# Minibinder design against a Vibrio harveyi group glycosyltransferase 28 domain-containing protein

Target sequence: MIRCFVTVGTSSFDSLVRAIEAIQVDGLEFFIQYGFSSVKPQRHNSAEWVADLSARIKEYDLVVCHAGAGTVYSTLELGLPMVVVPNTERVDLHQLELAKYIFDNGYSEVVFNIHELEHAILKVANQTGTYQKYKKEEFFVMPEIVSIIEQREIE

Starting binder: MKFSLVEQDRLAYEMGPFYAPVKDKLQKLRNEDLPDEEVKEINKEYRKSKRKYAKSLAKENGVDYDPNDPETVKEAKKVVYKYFGVEDAQ

Predicted structure:
């Protein structure tokens, strides 16, 4: 049994919730955190919100998540198998840009077309994909913090 | 373009509440041709936010960072390297 945690964060993502609800695969079990979504899960255990997302997802084998930075980066840092689905029901470009970044770097499966979601989940669950190791130190923030600690002058 | 949307999201993720006070100012700095004195003030606020973040990160890991105490400076540096998964080169 592969236990999948599904999260839309603090957003509305009805198409993702519907797509998960349509999956009927023996050996997959879902928990759906549906946020502000209008579609409330009927077939799987669910909650509108969960306390301490990072602690909760450790109980699962695989995470299916919107392309929210908090969710994506915390999951990558935990090293959990992940499927990222950018929420296109919103007007801002943050999720699409993050999803593209994750896809281009090969850190996880990314689903741009919701009809491919089940296939992507099975690929990750069956460990048939190859993914790059996420490198937390790649961002410029760390050297700047070290310089500030050492009281170096930095602009 | 100074920070991309991905970079802005990463700053928000890492620095959390310490990024929020400077977010709009850093966006203004990237998007506008500002007077030198305003640029200087924004950079000063950003350095202050980074120091607060560093102090918070150190404290979460048992180090009461004080820039005037060399031992706490050394230990805070170790905490930051460990947090980002970088082997301590020095």
């Amino acid at each position: 049994m592969i236990r999948c945690f599904v999260t839309v964060g603090t957003s509305s993502f009805d198409s993702l919730v519907r797509a998960i609800e349509a999956i009927q695969v023996d050996g997959l079990e879902f928990f759906i955190q549906y946020g502000f979504s209008s579609v409330k899960p009927q077939r799987h255990n669910s909650a509108e919100w969960v306390a301490d997302l990072s602690a909760r997802i450790k109980e699962y084998d695989l995470v299916v998540c919107h392309a929210g930075a908090g969710t994506v980066y915390s999951t990558l840092e935990l090293g959990l198998p992940m499927v990222v689905v950018p929420n296109t029901e919103r007007v801002d470009l943050h999720q699409l840009e993050l999803a593209k970044y994750i896809f281009d770097n090969g850190y996880s499966e990314v689903v741009f077309n919701i009809h491919e979601l089940e296939h992507a989940i099975l690929k990750v669950a069956n460990q048939t994909g190859t993914y790059q190791k996420y490198k937390k130190e790649e961002f410029f923030v760390m050297p700047e913090i070290v310089s500030i600690i050492e009281q170096r002058e930095i602009e | 373009m100074k920070f991309s949307l991905v970079e802005q999201d990463r700053l928000a993720y890492e620095m959390g509440p310490f990024y929020a006070p400077v977010k709009d100012k850093l966006q203004k700095l990237r998007n506008e041709d500002l007077p030198d004195e305003e640029v200087k003030e924004i950079n000063k606020e950003y350095r202050k936010s980074k120091r607060k973040y560093a102090k918070s990160l150190a404290k979460e890991n048992g180090v009461d960072y004080d820039p005037n105490d060399p031992e706490t400076v050394k230990e805070a540096k170790k905490v930051v390297y460990k947090y980002f998964g970088v082997e301590d080169a020095q």

All structures and binding outcomes here are computed predictions, not measurements.

## 1. Lys50→Leu + Glu87→Lys

Binder Lys50, in helix 3, forms a salt bridge with target Glu144 and lies against Ile145 and Ile148. Binder loop residue Glu87 has no lasting contact.

Carrying both mutations, the binder is predicted to attach more firmly, and this variant becomes the parent sequence. Leu50 gives up the salt bridge but touches the same residues plus target Val141. Lys87 stays off the target, so the likelier cause is leucine suiting this largely nonpolar patch.

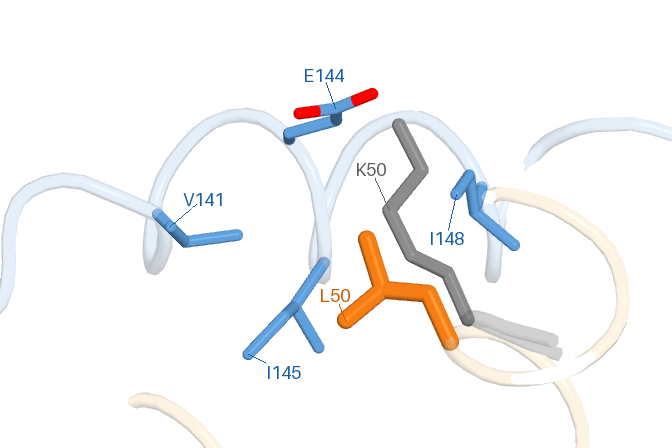
Lys50→Leu beside target Val141, Glu144, Ile145 and Ile148, with the old side chain gray, the new one orange and target residues blue. Dashes in these pictures mark polar contacts in a single prediction; the text goes by what most predictions agree on, which may be fewer bonds.

## 2. Val6→Gln + Arg47→Lys

Binder Val6, in helix 1, rests on target Glu97 and Tyr101, while binder Arg47, in helix 3, touches target Ile148.

Once these mutations are made, the modeled grip is looser than that of the parent sequence. Gln6 trades target Glu97 for a hydrogen bond to Tyr73, and Lys47 still meets target Ile148. Burying a polar amide may cost more than the bond returns, though either mutation could be responsible.

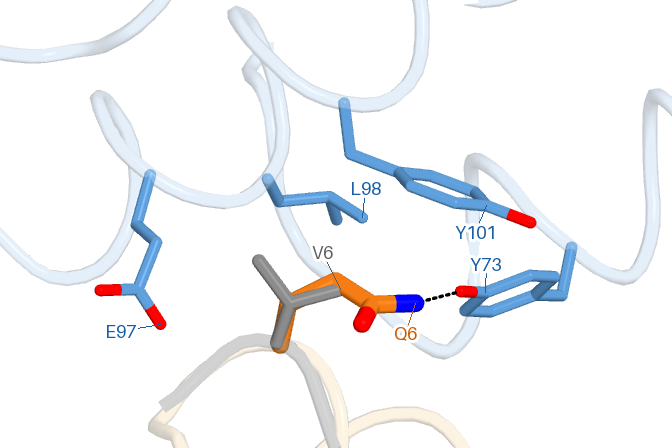
Val6→Gln with target Tyr73, Glu97 and Tyr101.

## 3. Asn68→Trp + Val73→Ile

Binder loop residue Asn68 grazes target Arg152, and binder Val73, in helix 4, contacts target Ile149.

With these in the sequence, predicted affinity is essentially unchanged, and neither is kept. Trp68 leans on target Arg152, Ile73 shifts to target Glu150, and binder Arg47 gains a hydrogen bond to target Gln151. These contacts at the rim apparently add little.

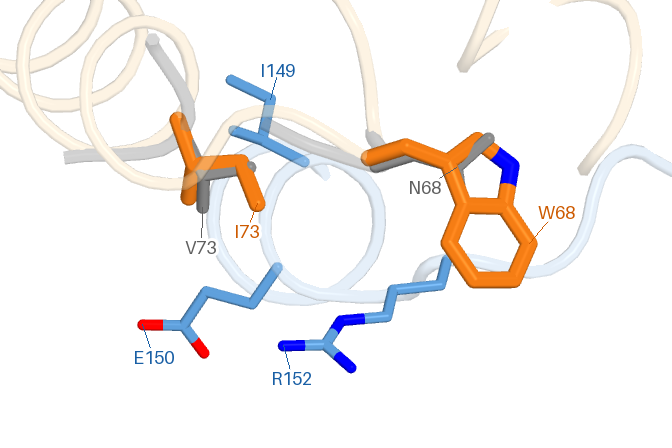
Asn68→Trp and Val73→Ile near target Ile149, Glu150 and Arg152.

## 4. Tyr13→Glu + Lys77→Glu

Binder Tyr13, in helix 1, covers target Gly70, Tyr73 and Ser74 and hydrogen-bonds to Glu77. Binder Lys77, in helix 4, lies along target Val146 and Ile149 and pairs with Glu150.

Carrying two new glutamates, the binder is expected to attach far less firmly. Binder Glu13 loses the ring's contacts and takes over Glu14's salt bridge to target Lys136. The glutamate at binder position 77 faces target Glu150. Lost packing and charge repulsion probably both hurt.

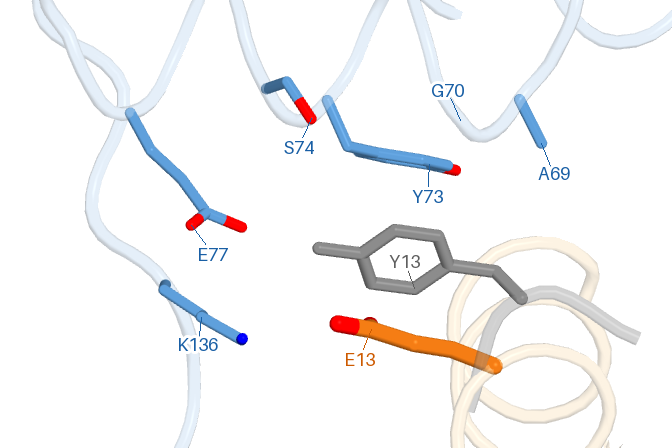
Tyr13→Glu among target Gly70, Tyr73, Ser74, Glu77 and Lys136.

## 5. Val80→Tyr + Phe84→Leu

In binder helix 4, Val80 sits against target Met142, Ile145 and Ile149. Binder Phe84 contacts target Lys136, Phe139, Met142 and Ile145, with a backbone hydrogen bond to Glu137.

Once both are replaced, the predicted grip loosens. Tyr80 loses target Met142, while Leu84 reaches only target Met142 and Pro143 and lacks the backbone bond. Contacts shift elsewhere too, suggesting that the altered sizes change how the binder sits.

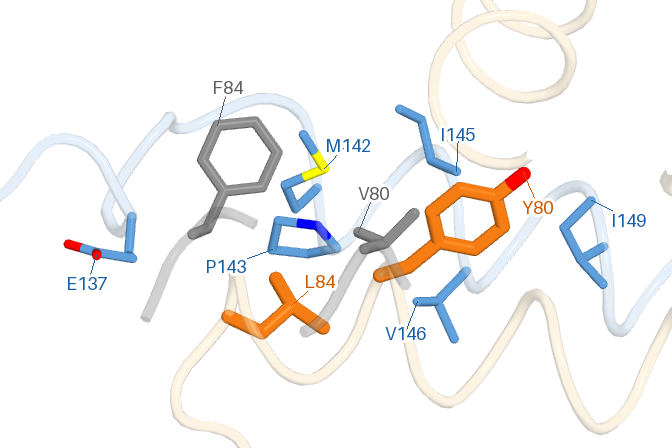
Val80→Tyr and Phe84→Leu near target Met142, Ile145 and Ile149, with the old binder overlaid on the new pose.

## 6. Glu14→Met + Tyr81→Glu + Phe84→Ala

Binder Glu14, in helix 1, pairs with target Lys136 and touches Phe139, close to the like-charged Glu77. Binder Tyr81, in helix 4, covers target Met142 and Val146, near the broad contacts of binder Phe84.

With these mutations, computed affinity is much lower. Met14 retains only target Phe139, Glu81 scarcely reaches target Val146, and Ala84 keeps only target Met142. Removing two rings and a salt bridge likely outweighs any relief from repulsion.

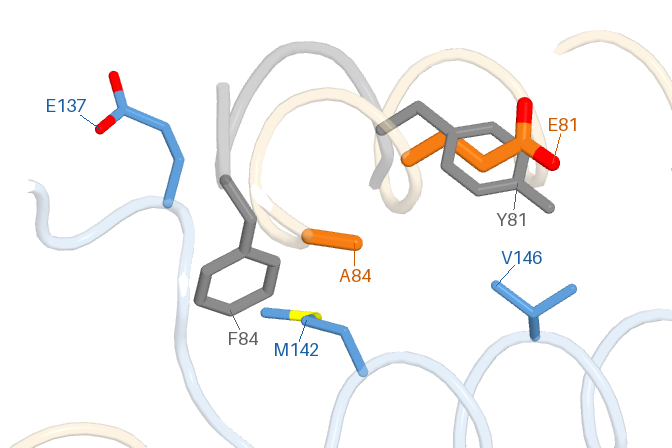
Tyr81→Glu and Phe84→Ala near target Glu137, Met142 and Val146, with the old binder overlaid on the new pose.

## 7. Asn68→Glu + Lys77→Tyr

Binder Asn68 only brushes target Arg152, whereas binder Lys77 forms the salt bridge to target Glu150.

Carrying this pair, the binder is predicted to hold less firmly. Glu68 makes no stable contact. Tyr77 touches target Val146 and Glu150 but cannot form a salt bridge, and binder Arg47, Arg51 and Ala76 lose contacts with target Ile148 or Ile149. As in variant 4, the missing positive charge is a plausible cause.

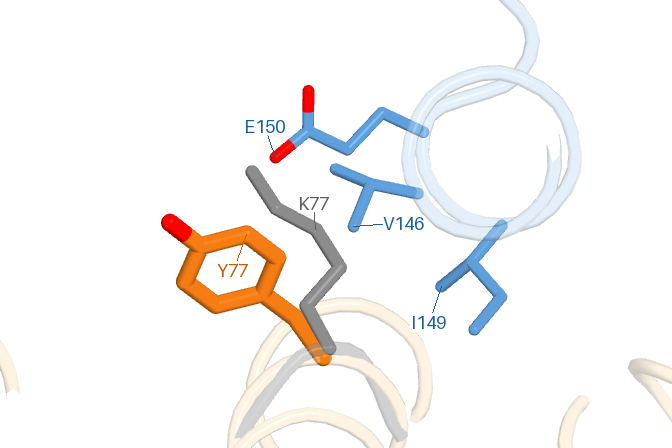
Lys77→Tyr beside target Val146, Ile149 and Glu150.

## 8. Glu7→Arg + Arg47→Gln

Binder Glu7, in helix 1, lies against target Phe140, and binder Arg47 against target Ile148.

Once these are mutated, the expected grip is looser than that of the parent sequence. Both new residues keep the same partners, so the contacts do not explain the decline.

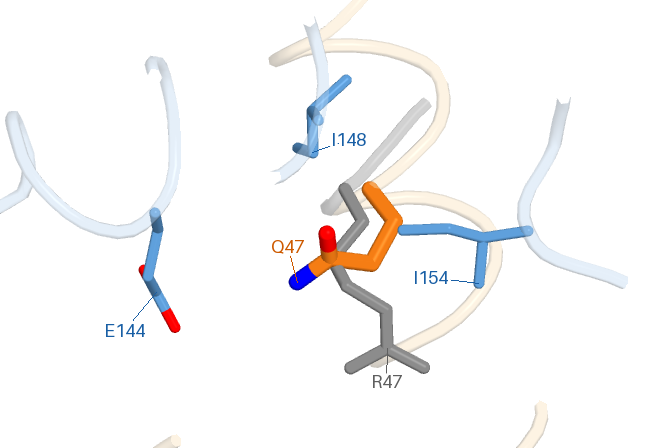
Arg47→Gln near target Glu144, Ile148 and Ile154.

## 9. Val6→Tyr + Glu7→Val

Binder Val6 meets target Glu97 and Tyr101, and binder Glu7 meets target Phe140.

With both mutations in place, predicted affinity is far lower. Tyr6 moves from target Glu97 to Leu98. Val7 still touches target Phe140, but binder Arg10 and Leu11 lose it, and binder Leu5 leaves target Leu93. The bulky ring may be displacing helix 1.

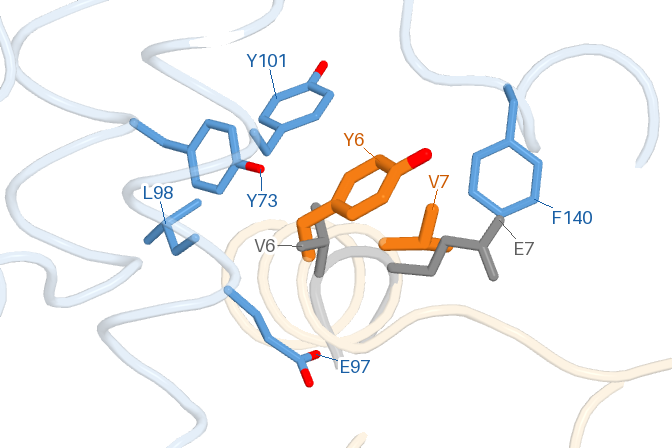
Val6→Tyr and Glu7→Val with target Glu97, Leu98, Tyr101 and Phe140.

## 10. Asp9→Tyr + Arg47→Ala

Binder Asp9, in helix 1, touches target Ala69 and hydrogen-bonds to His94. Binder Arg47 rests on target Ile148.

Carrying these mutations, the binder is modeled as attaching much less firmly. Tyr9 keeps both neighbors but loses the bond, Ala47 hardly reaches the target, and binder Leu5 again leaves target Leu93. The histidine probably favors a compact hydrogen-bond partner, although shortening residue 47 may also contribute.

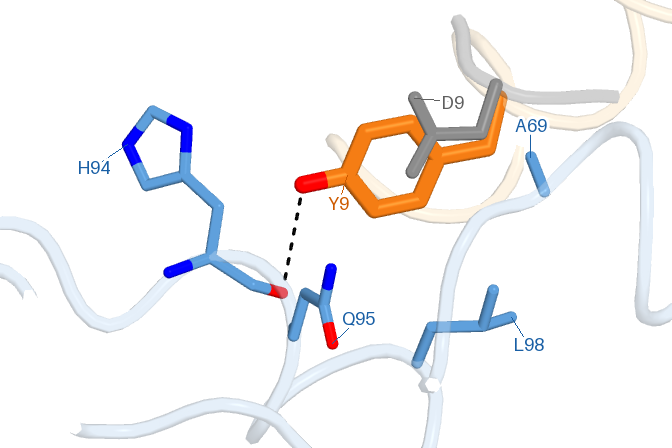
Asp9→Tyr beside target Ala69 and His94.

## 11. Arg10→Gly + Leu11→Ile + Tyr46→Phe

In binder helix 1, Arg10 contacts target Tyr73, Phe139 and Phe140 and hydrogen-bonds to Tyr134, while Leu11 spans target Phe139, Phe140 and Val141. Binder Tyr46, in helix 3, hydrogen-bonds to target Glu144.

Once all three change, the predicted grip is far looser. Gly10 and Phe46 make only faint contact, and Ile11 keeps just target Val141. Lost hydrogen bonds and uncovered target rings likely share the blame, and glycine may also weaken the helix.

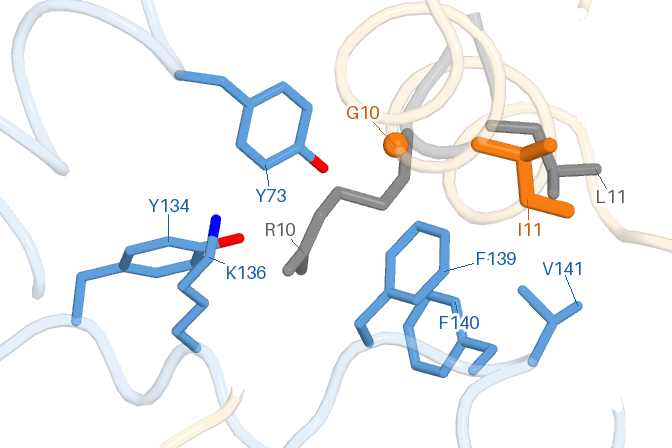
Arg10→Gly and Leu11→Ile with target Tyr73, Tyr134, Phe139, Phe140 and Val141.

## 12. Ala54→Trp + Val80→Met + Phe84→Tyr

Binder Ala54, in helix 3, touches target Ile149. Binder Val80 shares that isoleucine and, with Phe84, covers target Met142 and Ile145.

With these larger residues, computed affinity is lower. Trp54 adds target Ile145 and Ile148, but Met80 loses target Ile149, and binder Tyr84 and Tyr53 lose target Ile145. The extra bulk seems to displace existing packing.

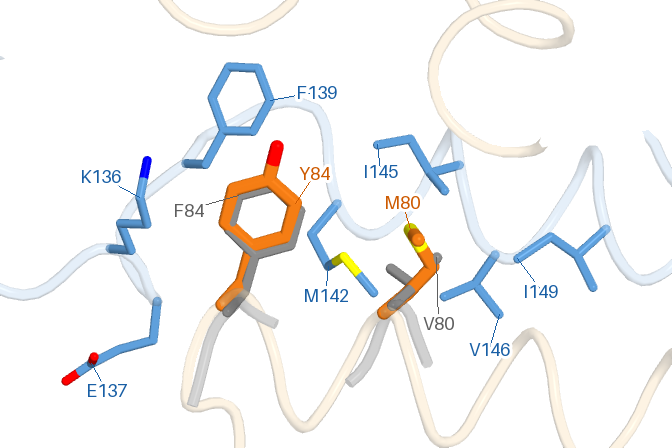
Val80→Met and Phe84→Tyr near target Phe139, Met142, Ile145 and Ile149.

## 13. Tyr13→Phe + Arg51→Ile + Val80→Phe

Binder Tyr13 hydrogen-bonds to target Glu77, and binder Arg51, in helix 3, to the backbone of target Ile148 and Gln151. Binder Val80 contacts target Met142, Ile145 and Ile149.

Carrying all three mutations, the binder is expected to attach far less firmly. Most packing at these positions survives, but the hydrogen bonds disappear, and binder Ala54 and Ala76 lose target Ile149. The missing bonds and crowding by Phe80 are both plausible causes.

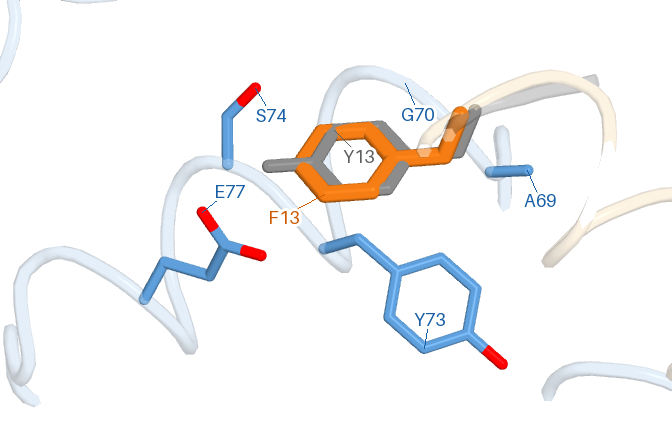
Tyr13→Phe with target Gly70, Tyr73, Ser74 and Glu77.

## 14. Leu11→Met + Asn68→Trp + Ala76→Val

Binder Leu11 lies across target Phe139, Phe140 and Val141. Binder Asn68 skims target Arg152, and binder Ala76, in helix 4, touches target Ile149.

Once these are mutated, the modeled grip is about as tight as before, so the parent sequence stays. Met11 and Val76 keep the same partners, Trp68 settles on target Arg152, and binder Leu50 loses target Ile145. The substitutions appear tolerated, with no net benefit.

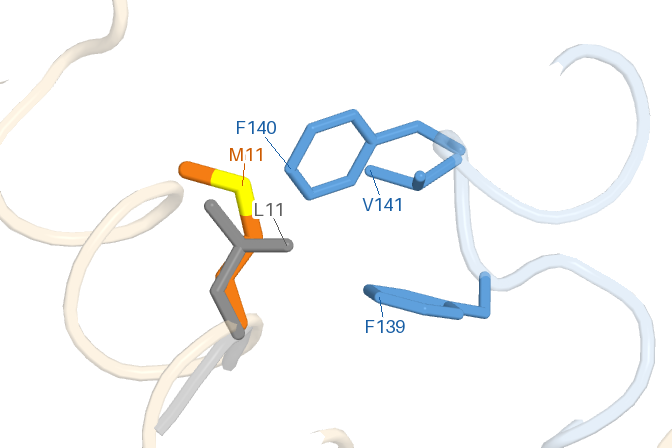
Leu11→Met against target Phe139, Phe140 and Val141.

## 15. Glu7→Gln + Leu11→Met + Thr72→Ser

Binder Glu7 and Leu11 both meet target Phe140, with Leu11 also touching Phe139 and Val141. Binder Thr72, in helix 4, makes no persistent contact.

With these in the sequence, predicted affinity is higher, and this variant becomes the parent sequence. Gln7 and Met11 keep the same partners, and Ser72 remains off the target. Elsewhere, binder Tyr46 gains packing against target Glu144 and binder Pro67 against target Arg152, while Leu50 loses target Ile145. A neutral residue may suit target Phe140 better, but Met11 brought no gain in variant 14's combination, and no single mutation can be credited.

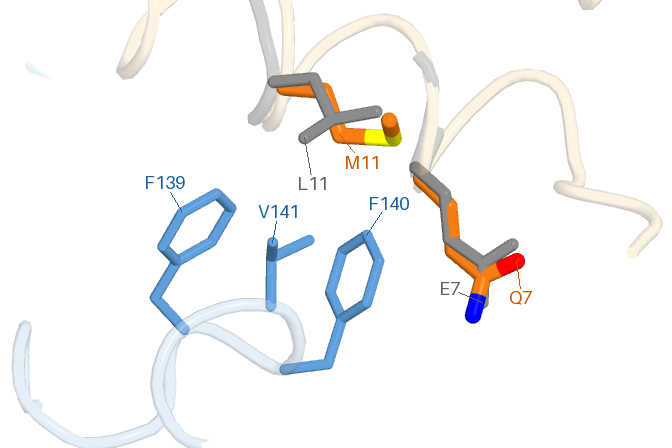
Glu7→Gln and Leu11→Met with target Phe139, Phe140 and Val141.

## The best design and what the target favors

Variant 15 is the best overall, carrying Glu7→Gln + Leu11→Met + Lys50→Leu + Thr72→Ser + Glu87→Lys. It is predicted to bind far better than the starting design, with a confidently modeled interface.

Final binder: MKFSLVQQDRMAYEMGPFYAPVKDKLQKLRNEDLPDEEVKEINKEYRKSLRKYAKSLAKENGVDYDPNDPESVKEAKKVVYKYFGVKDAQ

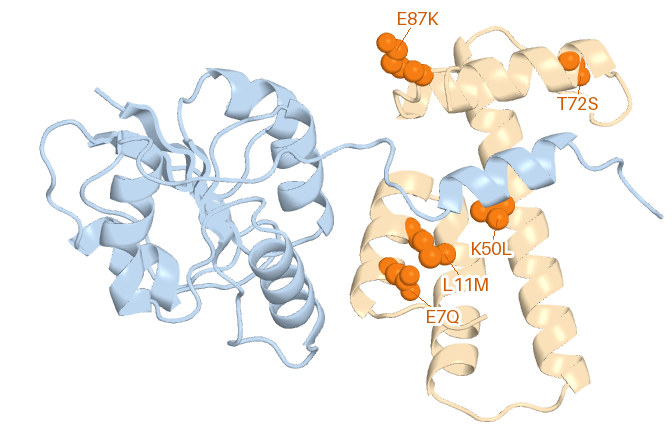
The final complex, with the target pale blue, the binder pale orange and side chains that differ from the start as orange spheres.

Every variant combines mutations, so preferences at individual positions are inferences. In binder helix 1, the predictions favor compact Val6, neutral Gln7, and methionine or leucine at 11 over target Phe139 to Val141. They also favor keeping the polar links from binder Asp9, Arg10, Tyr13 and Glu14 to target His94, Tyr134, Glu77 and Lys136, respectively.

Along the target helix running from Val141 to Glu150, the predictions favor closely fitted nonpolar residues: binder Leu50, small Ala54 and Val80, and aromatic Tyr81 and Phe84. Around them, binder Tyr46 and Arg47 engage target Glu144, binder Arg51 bonds to the target backbone, and binder Lys77 pairs with target Glu150. Tryptophan at binder position 68 offers no evident gain.

The predictions argue against bulky residues at binder positions 6, 9, 54 and 80, smaller ones at 10 and 84, an acid facing target Glu150, and giving up hydrogen bonds for packing that adds nothing new.